Engineer: The target is Peroxin-7 from Mesangiospermae, possibly a single domain of it: MPVFKTPFNGYAVQFSPFYERRLAVATAQNFGILGNGRLHVLDLSPSPASPIAEVASYDTADGVYDVSWSESRDSLLAAAVADGSVRLYDAALPPPPTPSAPSSSTPARSTPSTTTPSAATPSSPPPGTTPSSSGPPTAPPASEPSANTPTAVWDVREPGSTMIIAGHDFEILSCDWNKYDDCILATASVDKSIKVWDVRNYRVPVAVMNGHSYAVRKVKFSPHRGSLIASCSYDMTVCLWDYMVEDALVGRYDHHTEFAVGVDMSVLVEGLLASTGWDELVYVWQHGTDPRAP

The starting design is a 76-residue minibinder: SFLYDSESDKRVKKLQKRLFRKVKKEVKALKKKLKAQGPSEENRRKQRILYRRLKEVFRLFFQGGWEELLEEIFGD

Co-folded model of the target and the binder:
């Protein structure tokens, strides 16, 4: 299985929407608690001796906890830094002597108790095949007493109306919109579950996926098959789910030796997965090549 | 699922032990550096930020008993 070692703990990974062989990895020293961060730009090589190579890296004075490729500029990256800044990098330029000027957006704090949009930009799939991610606002449900305390989900629907989904028993760490149905939302939680919601009937989840033995850190819908979901967890695994089938677990990957914290599915190469974690490793693999896959 | 929970739990316990030792060492080094610089509002702010970040990591990672671990690190 292709692997790359980062000097720091992995926090997020994202494939380029423009180049099949390109991905970015956000990293932080000392588990993001103190020290520097680094953003890595990696390229996949056909060479079995060096299947993953670094083509650029950018140092930061605090940890990098999220990364997003621009959907309009083919080498532009946004990095969410733990100091509250967003840094913009152009991977086609030589590394600057100083980081790019931060944008004015305010990323969420480094607290894992609430989900923050990656790189302060809501991402959406290309039009025509995937639903737009007009992401729910990070709702502060401070107006509701105790009934929605750990589980409130913000308005996900039309302008001028507000809807609250009581989703999970504990904090939600990640959410993602379905790429094919703009009413379908996945949530991942400290309660070890992944839930799929139809916002048109938000009182009950469409599916509940249990199988992670610790908090689920990230969830991502496939850009190629609308029922597929990838997840990563503090149980050191990445899982692949089909939420429309009764036996939803399609694959479980246990190659990480510490928390699996980032996961992504390539928009350009069907079935291509990447994961990163606190073991300082970045894995890239094709699902269906694992002996445990159906 | 077909993963054995006892093997996953054993790995998580090893990680918890390594995380605690590494964080304790780094925090003690930072506290010694801040003591040498003397009291200031900036140093108090840095310690509050560090405590907050440790609290979030330990709360999610240990899911119980993390308060005592934080006190062991900060209780000198």
């Amino acid at each position: 299985m292709p692997v790359f070692k980062t000097p720091f703990n992995g926090y997020a990974v994202q494939f380029s929407p423009f180049y099949e062989r390109r991905l970015a990895v956000a990293t932080a020293q000392n588990f993001g608690i103190l020290g520097n961060g680094r953003l890595h730009v990696l390229d996949l090589s056909p060479s079995p001796a060096s299947p993953i190579a670094e083509v650029a890296s950018y140092d930061t004075a605090d940890g990098v906890y999220d990364v997003s490729w621009s959907e309009s500029r083919d080498s532009l990256l946004a990095a969410a830094v733990a100091d509250g800044s967003v840094r913009l990098y152009d991977a086609a330029l030589p590394p600057p002597p100083t980081p790019s000027a931060p944008s004015s957006s305010t990323p969420a704090r480094s607290t894992p108790s609430t989900t923050t949009p990656s790189a302060a930009t809501p991402s959406s799939p290309p039009p025509g095949t995937t639903p737009s991610s007009s992401g729910p606002p990070t709702a502060p449900p401070a107006s509701e007493p105790s009934a929605n305390t750990p589980t409130a989900v913000w308005d996900v629907r039309e302008p001028g109306s507000t809807m609250i989904i009581a989703g999970h028993d504990f904090e939600i760490l990640s959410c993602d919109w379905n790429k094919y149905d703009d009413c379908i939302l996945a949530t991942a939680s400290v309660d070890k579950s992944i839930k799929v919601w139809d916002v048109r009937n938000y009182r009950v989840p469409v599916a509940v996926m249990n199988g992670h033995s610790y908090a689920v850190r990230k969830v991502k819908f496939s850009p190629h098959r609308g029922s597929l979901i990838a997840s990563c967890s503090y149980d050191m695994t990445v899982c692949l789910w089909d939420y429309m089938v009764e036996d939803a677990l399609v694959g479980r990957y246990d190659h990480h030796t510490e928390f699996a914290v980032g996961v992504d599915m390539s928009v350009l190469v069907e079935g291509l997965l990447a994961s990163t974690g606190w073991d300082e490793l970045v894995y890239v693999w094709q699902h269906g090549t694992d002996p445990r896959a159906p | 699922s077909f993963l054995y929970d006892s093997e996953s739990d054993k790995r998580v316990k090893k990680l918890q032990k390594r995380l605690f030792r590494k964080v304790k060492k780094e925090v003690k080094a930072l506290k010694k550096k801040l003591k040498a610089q003397g009291p200031s509002e900036e140093n108090r702010r840095k310690q509050r930020i560090l405590y907050r970040r440790l609290k979030e990591v330990f709360r999610l990672f240990f899911q119980g008993g993390w308060e005592e671990l934080l006190e062991e690190i900060f209780g000198d």

Where does it sit?

Analyst: Its two helices lie against a site made mostly of loops. Helix 1 runs past the target's Tyr214, Met236, Glu258 and Phe259 to a hydrophobic loop bearing Phe31, Ile33 and Leu34. Helix 2 also meets target Ile33 and Phe259, and forms salt bridges with Asp62 and Glu171. All the structures and binding effects here are computed, and would need confirming by experiment.

Engineer: What does E56F do?

Analyst: Binder Glu56, on helix 2, has no lasting contact with the target. The mutant is predicted to bind about as well as the start, which remains the reference. The pose shifts, but the phenylalanine only grazes target Pro136, probably burying too little surface to matter.

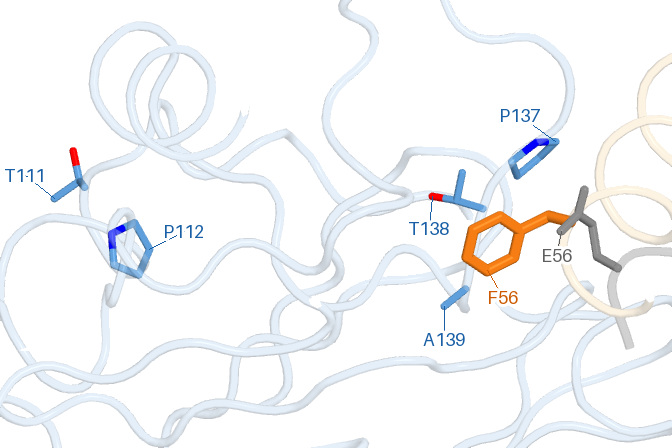
E56F, with the old side chain in gray, the new one in orange, and target Thr111, Pro112, Pro137, Thr138 and Ala139 in blue. These views use one predicted model apiece and draw its polar contacts as dashes; the text goes by what most predictions agree on, which may be fewer bonds.

Engineer: And S1Q?

Analyst: Ser1 is in the loop at the binder's N-terminus and has no steady partner on the target. Predicted binding is essentially unchanged, so the reference stays. The binder moves, but glutamine finds no partner either, which suggests that this position is outside the interface.

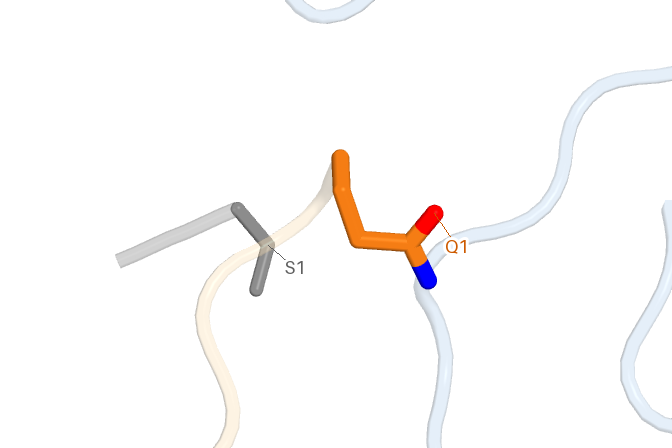
S1Q, with the old binder laid onto the new pose and no target residue near enough to draw.

Engineer: How about F61V?

Analyst: Binder Phe61, on helix 2, rests against target Phe259. This mutant is predicted to bind far more tightly, and it becomes the reference. In a shifted pose, valine touches both Phe259 and Trp278 of the target. Binder Leu30 now reaches target Leu34, while binder Arg53 gives up a hydrogen bond to the backbone of target Ile33. A compact hydrophobic side chain plausibly fits these aromatic rings better than another bulky ring does, letting the whole binder settle differently.

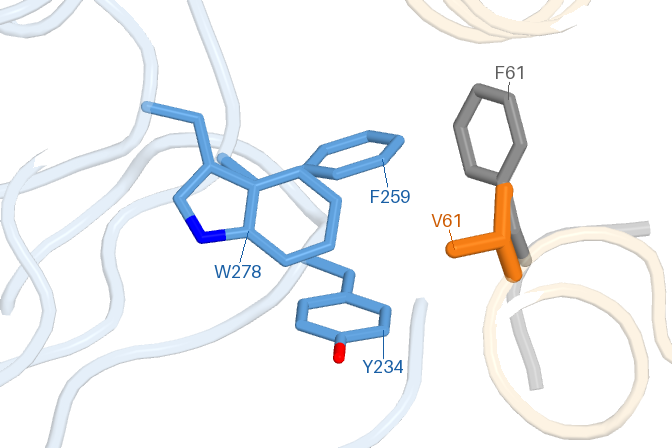
F61V beside target Tyr234, Phe259 and Trp278.

Engineer: With Val61 in place, what happens with L54T?

Analyst: Leu54, on the binder's second helix, lies against target Ile33. The mutation is expected neither to help nor to hurt, and is not kept. The pose changes and the smaller, more polar threonine only brushes Ile33. Close packing here may be dispensable because other binder residues also cover that isoleucine.

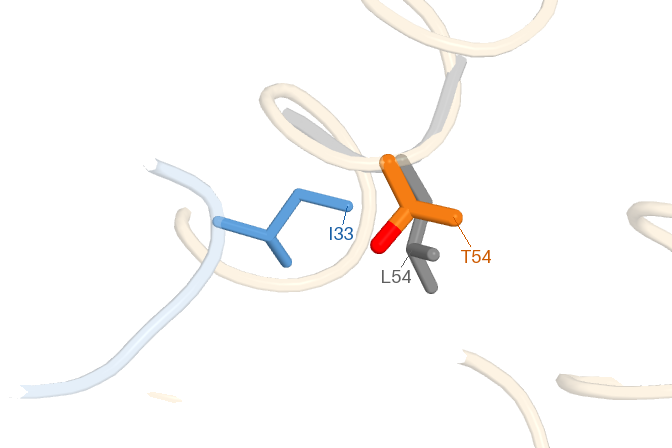
L54T next to target Ile33.

Engineer: What about L60F?

Analyst: Binder Leu60, on helix 2, touches Leu173 in a target strand. The mutant is expected to be a weaker binder, so leucine stays. Phenylalanine contacts target Glu171, Leu173 and Val190. As the pose shifts, binder Arg53 regains its hydrogen bond to target Ile33 and binder Val61 reaches target Tyr234, but binder Leu30 leaves target Leu34. The ring may push the binder out of a better overall fit despite the added contacts.

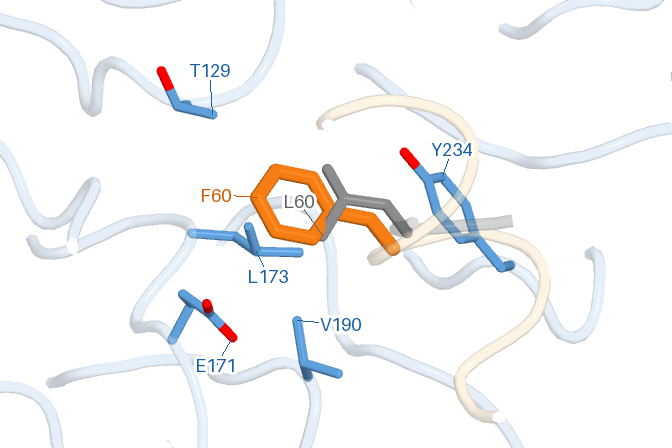
L60F among target Thr129, Glu171, Leu173, Val190 and Tyr234.

Engineer: How does R53K fare?

Analyst: In the reference, Arg53 on binder helix 2 lies against target Ile33, forms a salt bridge with Asp62 and hydrogen-bonds to the backbone of Ala82. The mutation is a predicted loss and is dropped. Lysine keeps the first two interactions but lacks the hydrogen bond, and binder Leu30 loses target Leu34. Charge alone seems insufficient, perhaps because arginine's broad guanidinium group can serve two polar partners at once.

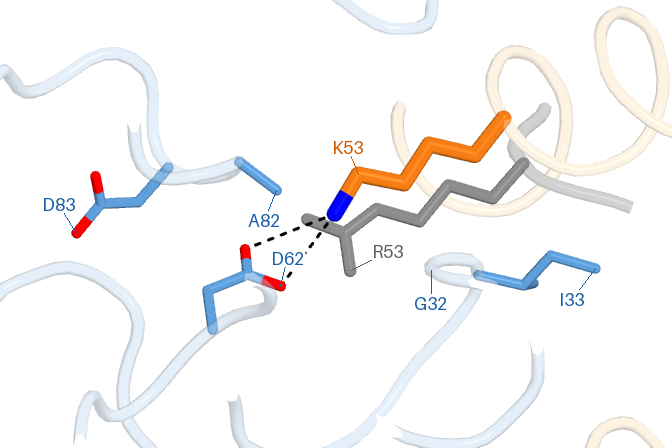
R53K with target Gly32, Ile33, Asp62, Ala82 and Asp83.

Engineer: Back at position 56, what does E56L give?

Analyst: Binder Glu56 still has no stable target contact. The mutant is predicted to bind more weakly, so glutamate is retained. Leucine makes no stable contact either, though the pose shifts and binder Arg53 recovers its bond to the backbone of target Ile33. The contacts don't explain why leucine costs something here when phenylalanine was neutral in the starting design.

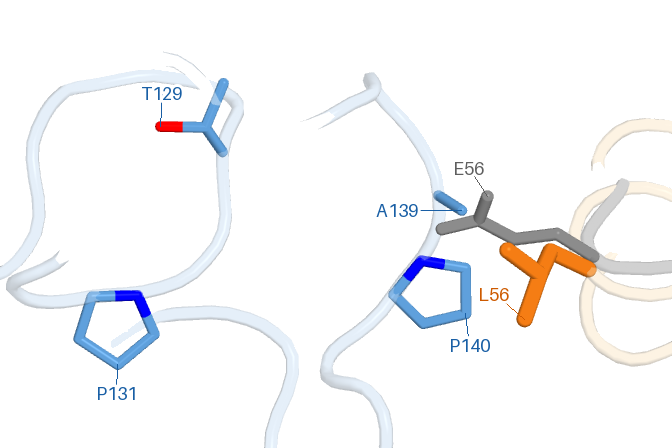
E56L with target Thr129, Pro131, Ala139 and Pro140.

Engineer: And L60Y?

Analyst: This again replaces the binder leucine that touches target Leu173. By the model, the mutant is less likely to bind, and the reference stands. Like phenylalanine, tyrosine meets target Glu171, Leu173 and Val190 in a shifted pose, with binder Arg53 regaining its bond to target Ile33 and binder Leu30 losing target Leu34. Two rings behaving alike suggest that position 60 is poorly suited to aromatic bulk.

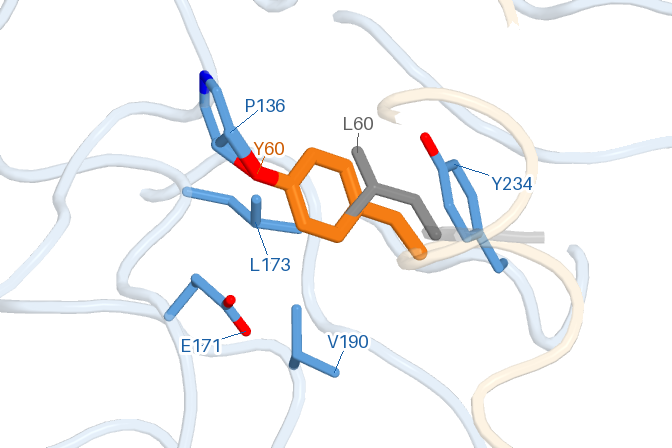
L60Y among target Pro136, Glu171, Leu173, Val190 and Tyr234.

Engineer: On helix 1, what does L15R do?

Analyst: Binder Leu15 leans on target Glu258 in the reference. The mutation is expected to hurt and is not carried forward. Arginine lies against target Met236 instead of forming a salt bridge with Glu258. The binder shifts, its Val61 gaining target Tyr234 and its Val23 losing target Ile33. A long, charged side chain is probably hard to accommodate here, even with an acidic residue nearby.

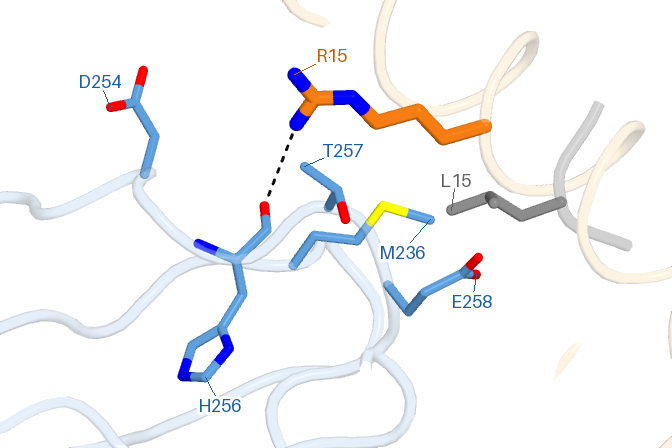
L15R near target Met236, Asp254, His256, Thr257 and Glu258.

Engineer: What about R18K?

Analyst: Binder Arg18, on helix 1, forms a salt bridge with target Glu258. No real change in binding is predicted, and the reference keeps arginine. Lysine makes the same bridge, so either positive side chain appears adequate.

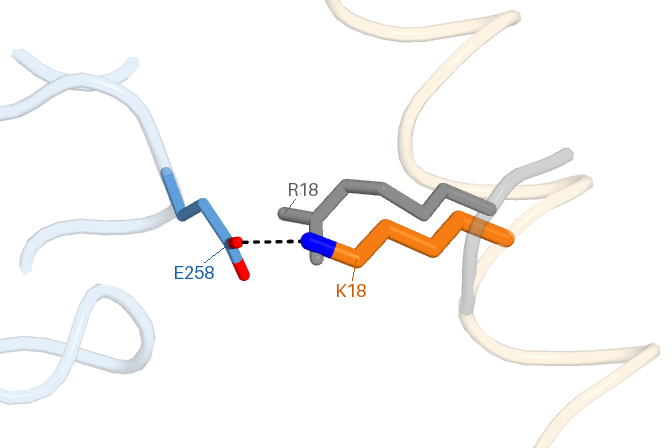
R18K beside target Glu258.

Engineer: And the opposite exchange, K22R?

Analyst: Binder Lys22, a turn further along helix 1, lies against target Phe31. This mutant is predicted to bind more weakly and is set aside. Arginine still touches Phe31, but the pose moves and binder Leu30 parts from target Leu34. The local contacts show no clear cause, though the larger charged head may disturb how the helix sits on this loop.

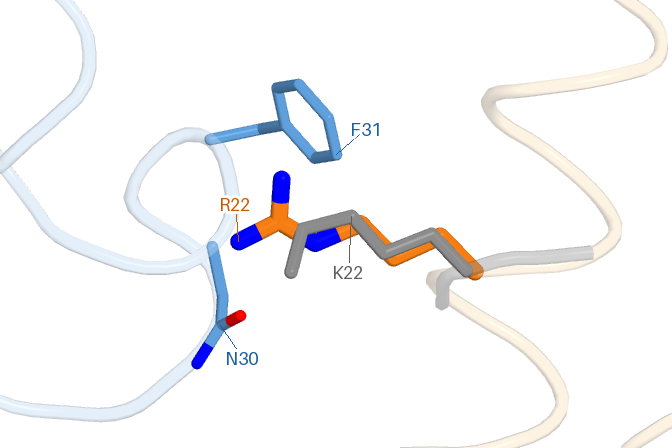
K22R with target Asn30 and Phe31.

Engineer: What happens if Leu30 itself changes, in L30Y?

Analyst: That helix 1 leucine contacts target Leu34. The mutant is expected to be about as strong a binder as the reference, which is unchanged. Tyrosine maintains the contact in a shifted pose, suggesting that there is room for a ring but little to gain from one.

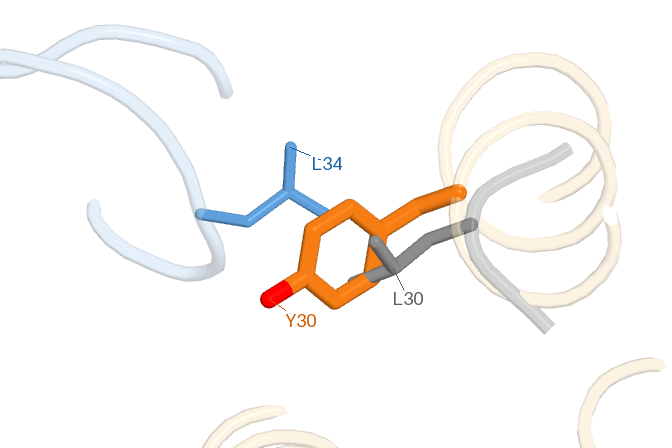
L30Y next to target Leu34.

Engineer: How does L15A compare?

Analyst: It shortens the binder leucine that leans on target Glu258. The result is a predicted gain, and this mutant becomes the reference, carrying Ala15 with Val61. The pose shifts and alanine sits against target Phe259. Binder Val12 adds a contact with target Asp235, and binder Arg18 hydrogen-bonds to the backbone of target Thr257. A small side chain likely lets helix 1 seat more snugly, which also fits the predicted loss with arginine.

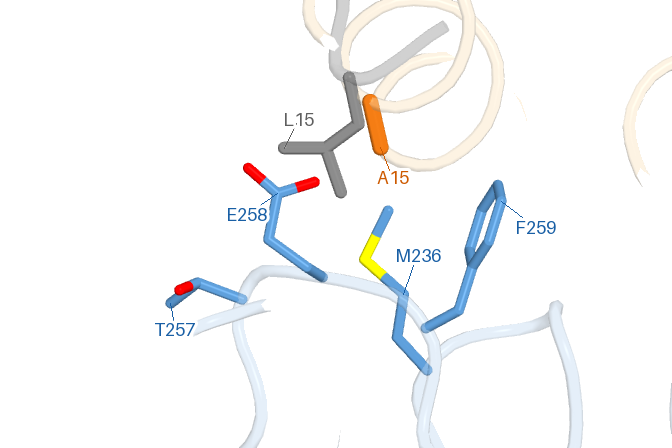
L15A near target Met236, Thr257, Glu258 and Phe259.

Engineer: From there, what does V12K do?

Analyst: Binder Val12, on helix 1, is nestled against target Tyr214, Asp235 and Met236. The mutation is expected to hurt, so valine stays. The pose changes, and lysine keeps Tyr214 and Met236 but loses Asp235 despite their opposite charges. The spot seems to suit a short hydrophobic group better than a long, flexible, charged one.

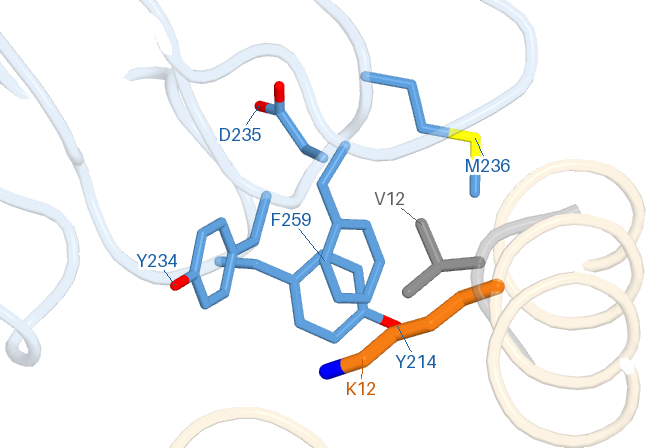
V12K among target Tyr214, Tyr234, Asp235, Met236 and Phe259.

Engineer: And L30Y, now with Ala15 present?

Analyst: Binder Leu30 still touches target Leu34 in this reference. Predicted binding is again about level, and the mutation is not kept. Tyrosine holds on to Leu34, which binder Leu50 now also reaches, while binder Glu26 loses that same residue and binder Val12 loses target Met236. These changes may roughly cancel.

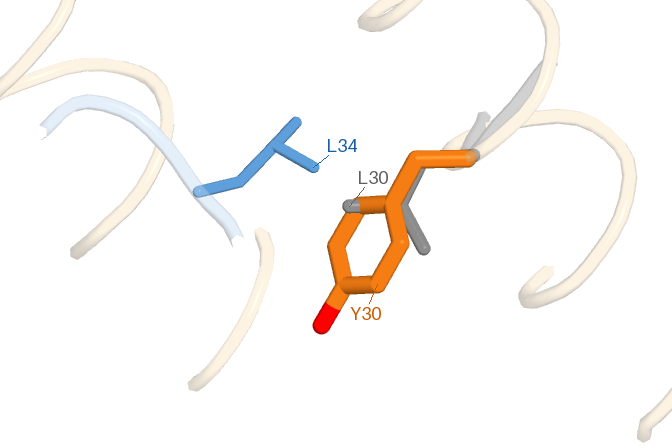
L30Y with target Leu34.

Engineer: Which design comes out best overall?

Analyst: The one carrying F61V and L15A. Its interface is modelled with confidence, and it is predicted to bind far more tightly than the start. Its sequence is: SFLYDSESDKRVKKAQKRLFRKVKKEVKALKKKLKAQGPSEENRRKQRILYRRLKEVFRLVFQGGWEELLEEIFGD

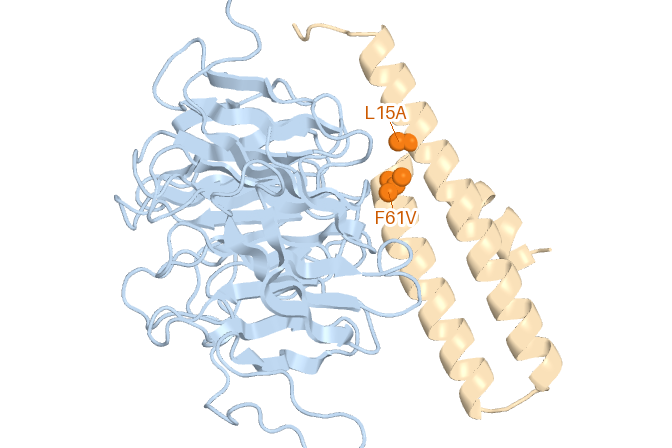
The whole final complex, with the target in pale blue, the binder in pale orange, and the side chains changed by L15A and F61V as orange spheres.

Engineer: So what does this target want from a binder?

Analyst: The predictions favor compact side chains facing target Phe259: alanine at binder position 15 and, above all, valine at 61, which also reaches target Trp278. They prefer binder Val12 against target Tyr214 and Met236, and binder Leu60 against target Leu173.

The target loop from Phe31 to Leu34 is covered by binder Leu19, Lys22, Val23, Glu26, Leu30, Leu54 and Val57, with tyrosine tolerated at 30 and threonine at 54. For polar contacts, the model prefers arginine at binder position 53, where it engages both target Asp62 and the Ala82 backbone, while either arginine or lysine at 18 can pair with target Glu258. Binder Asp9 and Arg59 also bond to target Tyr214 and Glu171 respectively, though no mutant tests them.

The predictions argue against aromatic rings at binder position 60, phenylalanine at 61, long positive side chains at 12 and 15, arginine at 22, lysine at 53 and leucine at 56. On this surface, they tend to favor side chains that fit over larger ones that simply touch more.